# Side-chain changes in a minibinder against a plant bHLH protein

The target was a plant bHLH transcription factor ACT-like domain-containing protein from the NPAAA clade.

Target sequence: MDDTTILDKAKDYVENLQERVKELEQESGSNINMCNNKRTQNVNSNEYSCGTDDNLPVVQAKVLQREVLVIIYCEKQNGVILKILTHLENLHLSVVNSSVLQFGKSNLNITIVAQMGDGYKITVDELVKTLRLVISTQ

Starting binder sequence: SKVRDLLMELLDIKKEMTEDPSDEYLFKRAARLKRKLEKFIDEVDPDSDDAKKARIALKLFNNFMVAIYQVRFYEILLSN

All structures and effects were computed, with mutants compared by their predicted interfaces rather than by measurement.

## L7->A and A67->V

The starting binder served as the reference, the best design so far. Its L7, in helix 1, rested on target D3, I6 and L7, while A67, in helix 3, met target L17. Under L7->A and A67->V, predicted affinity fell sharply. The mutant could not be placed reliably. Shortening the leucine may have removed hydrophobic packing, or valine may have crowded the target helix.

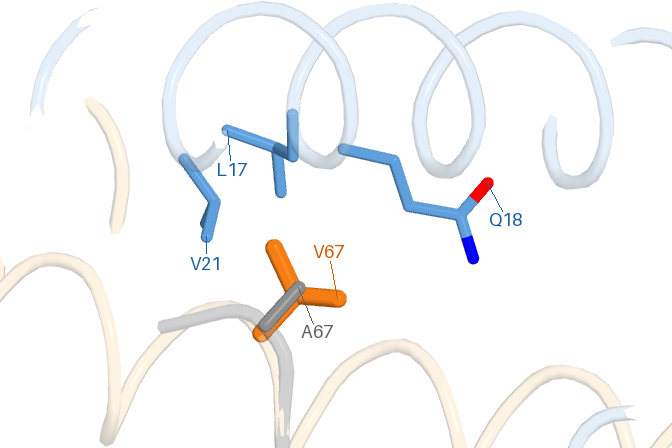
A67->V near target L17, Q18 and V21, with the old side chain gray, the new one orange and target residues blue. Dashes in these pictures mark polar contacts in a single prediction; some don't hold up in repeat predictions, and the text doesn't count them.

## V66->T and R72->S

In binder helix 3, V66 lay against target strand residues N97, S98, S99 and T111, and R72 against target L64. Carrying V66->T and R72->S, the binder was predicted to bind less readily. Neither new residue kept a consistent contact, and binder N62 lost its hydrogen bond to target N97. Threonine resembles valine in shape, so its polarity may have mattered, as may serine's shorter reach.

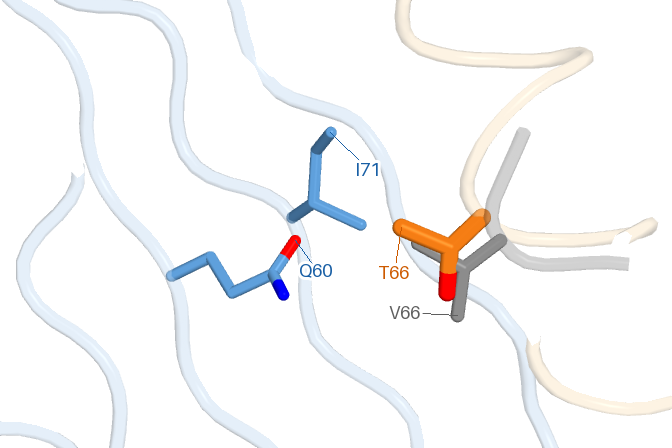
V66->T with target Q60 and I71, the old binder superimposed on the new pose.

## R4->M and Y74->I

Binder R4, in helix 1, formed a salt bridge with target D3 and hydrogen-bonded to the target's M1 backbone. Binder Y74, in helix 3, covered target L24, E25 and S28. R4->M with Y74->I probably impaired binding severely, the model finding no dependable arrangement. Losing either the charge pair or the broad ring could have been responsible.

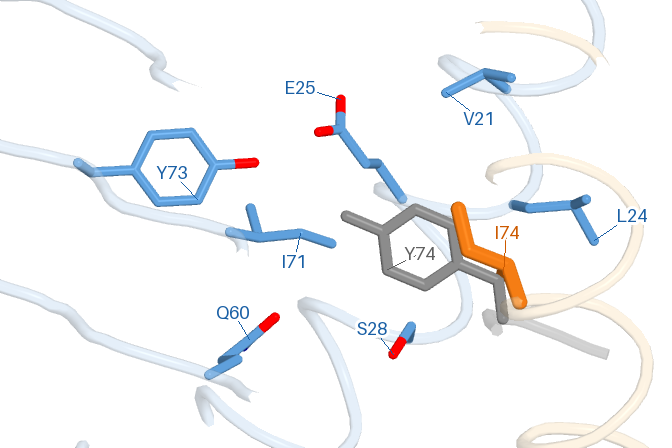
Y74->I near target L24, E25 and S28, the mutant superimposed on the reference pose.

## F64->Y and I68->M

Binder F64 touched target V14 and L17, and I68, a turn further along helix 3, also touched L17. F64->Y with I68->M likely left predicted complex formation unaffected, and the reference stayed. Both preserved their contacts, with tyrosine also reaching target Y13. This nonpolar surface apparently tolerated similarly sized replacements.

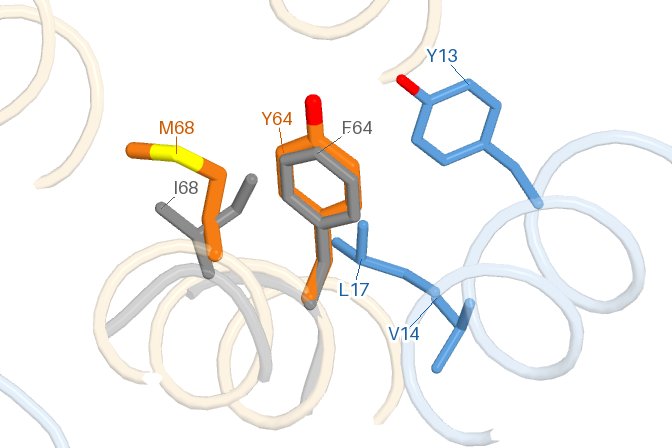
F64->Y and I68->M beside target Y13, V14 and L17.

## V66->L and Q70->N

Binder V66 sat on the target strands, and nearby Q70 bridged target V21 and T111. Under V66->L and Q70->N, computed affinity declined. Leucine found no stable partner, and the bond from binder N62 to target N97 disappeared. Asparagine kept target V21 and hydrogen-bonded to K62, but left T111. Both changes may have loosened the fit to the strands.

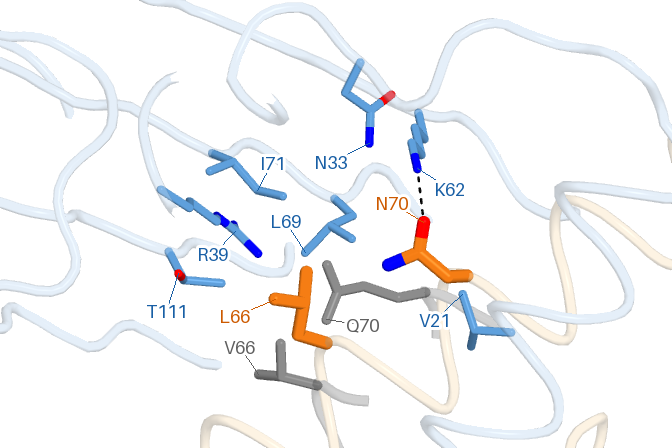
Q70->N and V66->L, with target residues including V21, K62 and T111.

## N63->S and A67->I

In helix 3, binder N63 only grazed target V14, Q18 and S99, while A67 faced target L17. With N63->S and A67->I, the binder was expected to associate less readily. Its placement was uncertain, but a second branched residue at 67 faring poorly suggested limited room there.

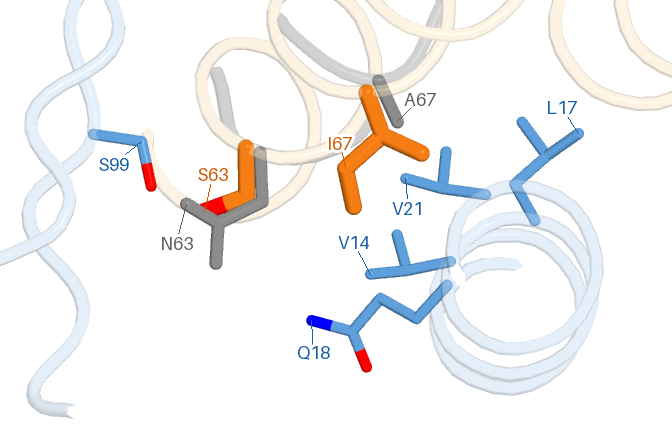
A67->I and N63->S near target V14, L17, Q18 and S99.

## Q70->Y and L78->F

Binder Q70 contacted target V21 and T111, and L78, near the end of helix 3, contacted target E27 and S28. Q70->Y with L78->F probably weakened binding greatly in the model. No trustworthy pose emerged, so crowding by either ring remained a conjecture.

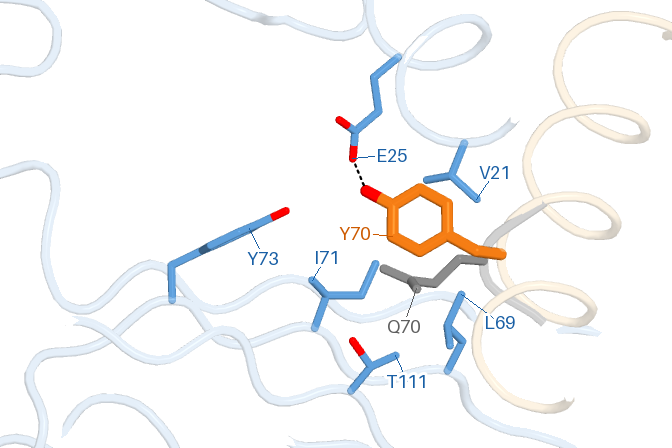
Q70->Y amid target residues including V21, L69 and T111.

## A57->M and V66->Q

Binder A57, in helix 3, brushed target L7, while V66 spanned target N97 to S99 and T111. A57->M with V66->Q likely disfavored the modelled complex. Methionine added no real packing. Glutamine kept target T111 and hydrogen-bonded to N109 but left N97 to S99, and binder helix 1 lost some contacts. The new bond apparently could not replace valine's compact fit.

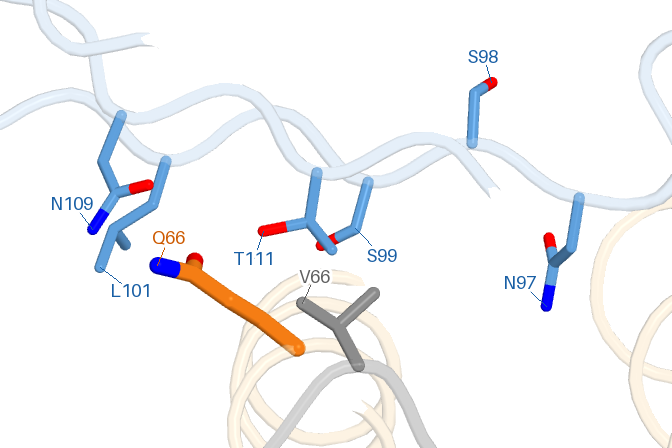
V66->Q beside target N97, S98, S99, N109 and T111.

## K2->E and F73->Y

Binder K2, in helix 1, had no regular partner, whereas F73, in helix 3, lay on target Q60, K62, L69 and I71. Under K2->E and F73->Y, predicted affinity rose, and this mutant became the reference. E2 remained unengaged and Y73 kept only target K62, but binder R72 gained a salt bridge with target E67, and binder T18 and V71 reached target R20. The benefit may have come from a small repositioning.

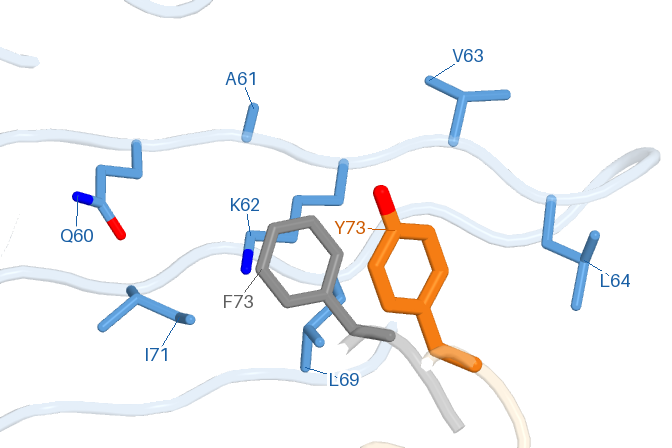
F73->Y with target residues including Q60, K62, L69 and I71.

## V66->L and A67->M

Binder V66 faced the target strands and its neighbor A67 faced target L17. Given V66->L and A67->M, the binder was predicted to bind far less readily. Leucine retained only target S99 and T111, methionine touched target L17 and Q18, and binder K34 lost its bond to the target's V96 backbone. The added bulk may have wedged the partners apart.

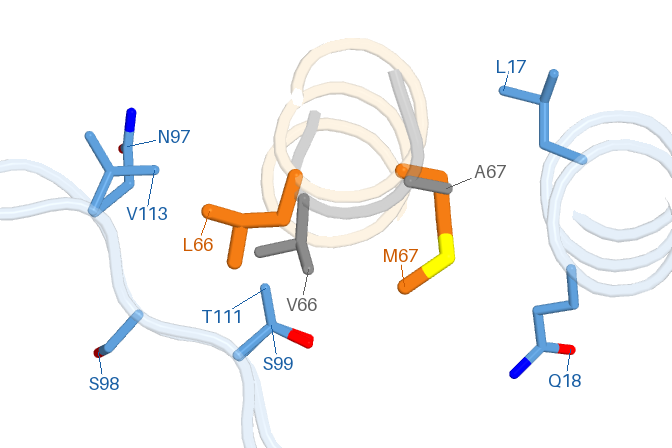
V66->L and A67->M with target residues including L17, Q18, S99 and T111.

## F61->H and E75->L

In helix 3, binder F61 made no lasting contact, while E75 formed a salt bridge with target R20 and touched L24. F61->H with E75->L probably improved binding, by the prediction, and both entered the reference. H61 stayed unengaged and L75 only skimmed target R20 and L24, although binder R4 and L10 gained packing on target D3 and A10, respectively. The salt bridge seemed dispensable, but the contacts did not clearly explain the gain.

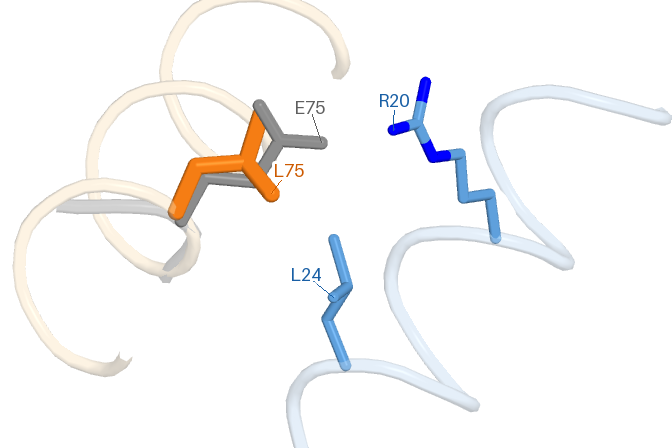
E75->L beside target R20 and L24.

## A57->I and Y74->F

Binder A57 lay at the edge of target L7, and Y74 covered target L24, E25 and S28. A57->I with Y74->F likely disfavored the predicted complex strongly. Phenylalanine kept the same partners, but isoleucine had none, and packing on target D3 and A10 diminished. Bulk at 57 may have disturbed the binder's helices, though the missing hydroxyl could also have mattered.

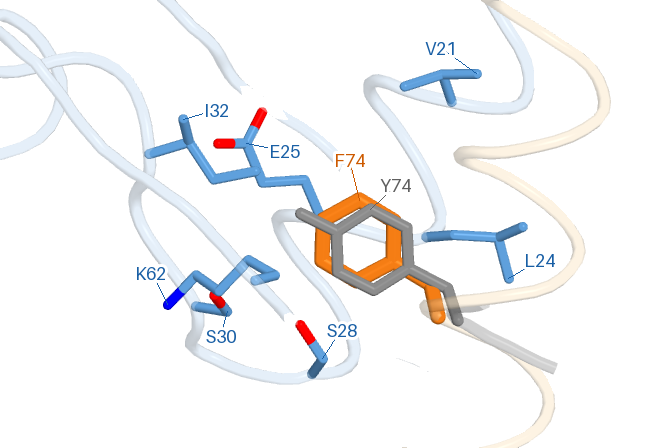
Y74->F with target residues including L24, E25 and S28.

## R4->H and K14->F

In helix 1, binder R4 engaged target M1 and D3, and K14 leaned on target Y13. Under R4->H and K14->F, computed affinity hardly moved, and neither was retained. Histidine kept only a hydrogen bond to target D3, while phenylalanine spread over target A10, Y13 and V14. Added packing may have offset the lost salt bridge, or both effects were small.

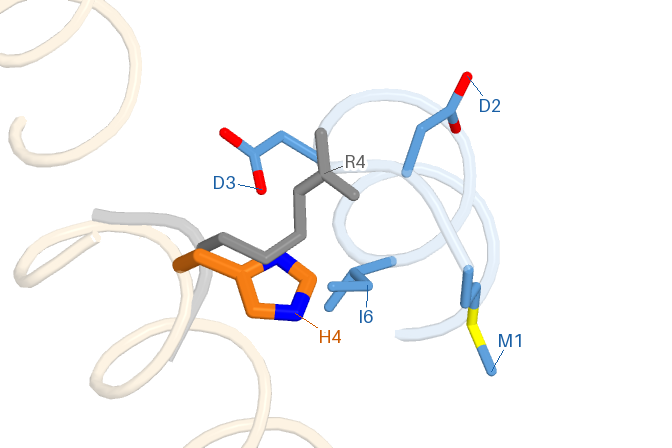
R4->H near target M1, D2, D3 and I6.

## Y73->F and L77->A

Binder Y73 rested on target K62, and L77, a turn later, glanced off target S28. Bearing Y73->F and L77->A, the binder was expected to bind less readily. Alanine lost contact. Phenylalanine touched target K62, V63, L64 and L69, yet the salt bridge from binder R72 to target E67 vanished. That bridge had appeared alongside tyrosine, suggesting that Y73 supported it.

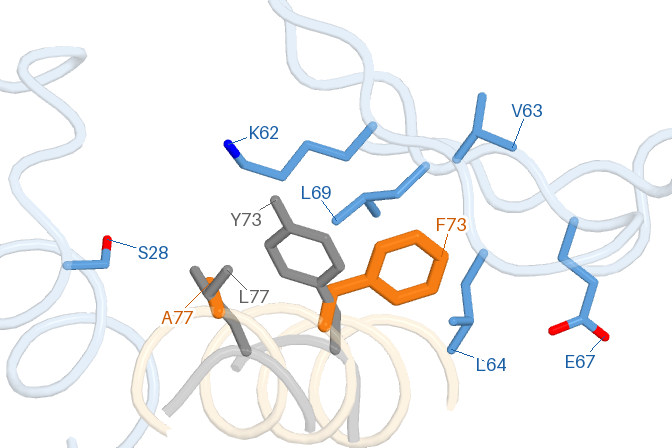
Y73->F and L77->A with target residues including S28, K62, L64 and E67.

## K34->H and A57->R

Binder K34, in helix 2, hydrogen-bonded to the target's V96 backbone, while A57 lay near target L7. K34->H with A57->R probably damaged binding badly in the model, which gave no credible pose. Histidine may have been too short for that bond, or arginine too large for position 57.

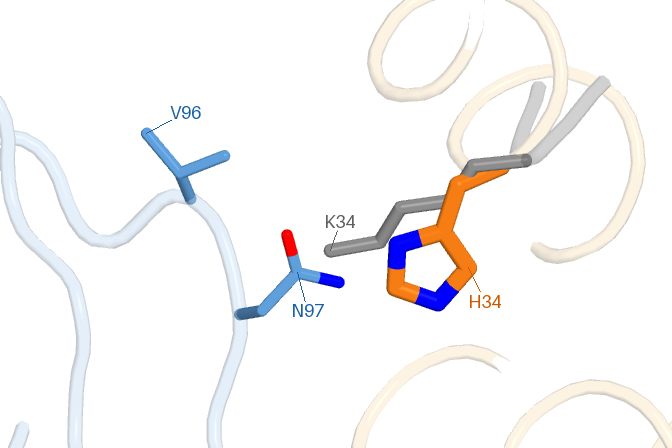
K34->H near target V96 and N97.

## K14->F and Q70->L

Binder K14 touched target Y13, and Q70 now lay against target V21 and L69. K14->F with Q70->L likely favored the computed complex, and this mutant became the reference. F14 again covered target A10, Y13 and V14. L70 kept glutamine's partners, presenting a nonpolar surface to nonpolar residues. Leucine plausibly contributed, although the earlier, neutral F14 mutant also carried R4->H and so could not settle the credit.

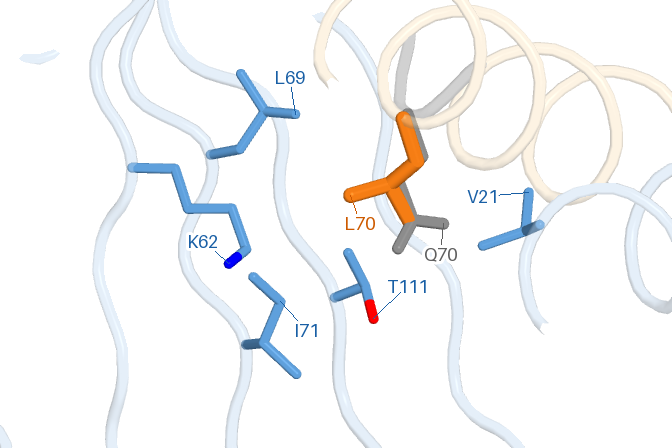
Q70->L among target V21, K62, L69, I71 and T111.

## T18->S and L77->A

Binder T18, in helix 1, contacted target Y13, while L77 lightly met target S28 and S30. Under T18->S and L77->A, predicted affinity held steady, and the reference stood. S18 made a backbone hydrogen bond with target R20, and A77 had no partner. This tolerance suggested that Y73->F had caused the earlier decline when paired with L77->A.

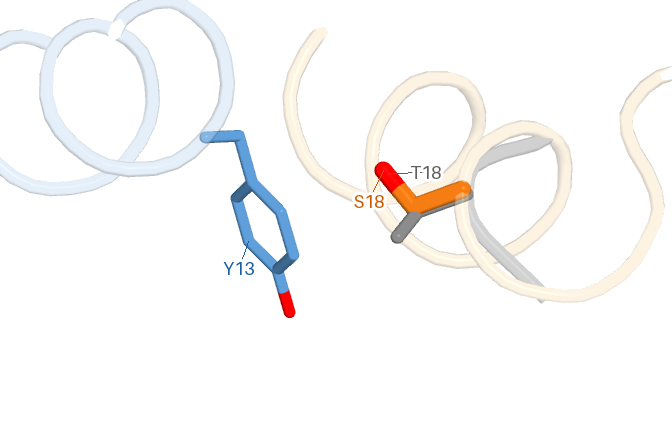
T18->S beside target Y13.

## A57->G and I76->T

In helix 3, binder A57 bordered target L7 and I76 touched target L64. With A57->G and I76->T, the binder was predicted to bind much as before, and neither was adopted. Both kept their contacts, although binder R72 lost its salt bridge to target E67, which was therefore apparently not essential. Position 57 seemed to tolerate shrinking better than enlargement.

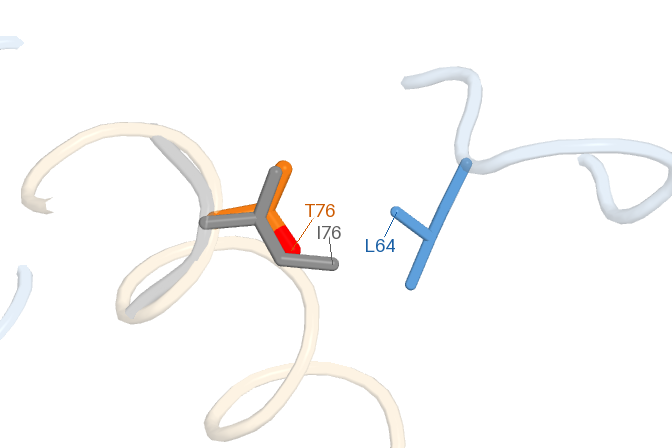
I76->T beside target L64.

## What the predictions favored

The best design carried K2->E, K14->F, F61->H, Q70->L, F73->Y and E75->L. It was predicted to bind far better than the starting binder, with a confidently modelled interface.

Final binder sequence: SEVRDLLMELLDIFKEMTEDPSDEYLFKRAARLKRKLEKFIDEVDPDSDDAKKARIALKLHNNFMVAIYLVRYYLILLSN

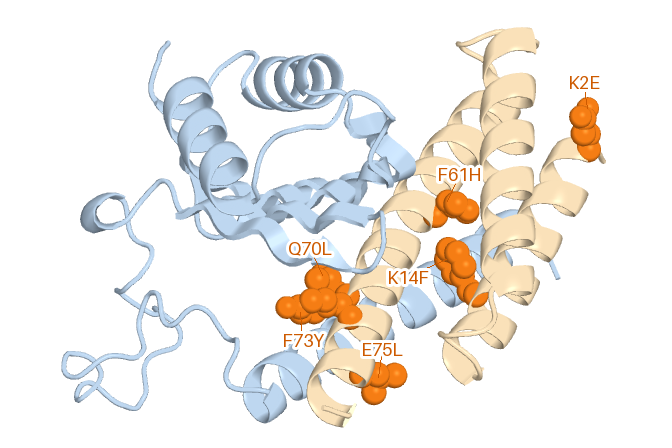
The final complex, with the target pale blue, the binder pale orange and changed side chains as orange spheres.

Because changes came in pairs, individual preferences remained inferences. The predictions favored a largely nonpolar face along the target helix: binder L7, L11, F14, L60, F64 and I68 covered the stretch from target I6 to L17, and Y74 lay over L24 to S28. On the strand side, they favored compact V66 against target N97 to S99 and T111, leucine at 70 between target V21 and L69, and tyrosine at 73 beside target K62. Polar contacts included binder R4 and K53 with target D3, K34 with V96, N62 with N97, and R72 with E67.

The predictions argued against enlarging binder A57 or A67, replacing V66 or Y74 with the residues tried, and placing asparagine or tyrosine at 70. Close fit appeared to matter more than added bulk.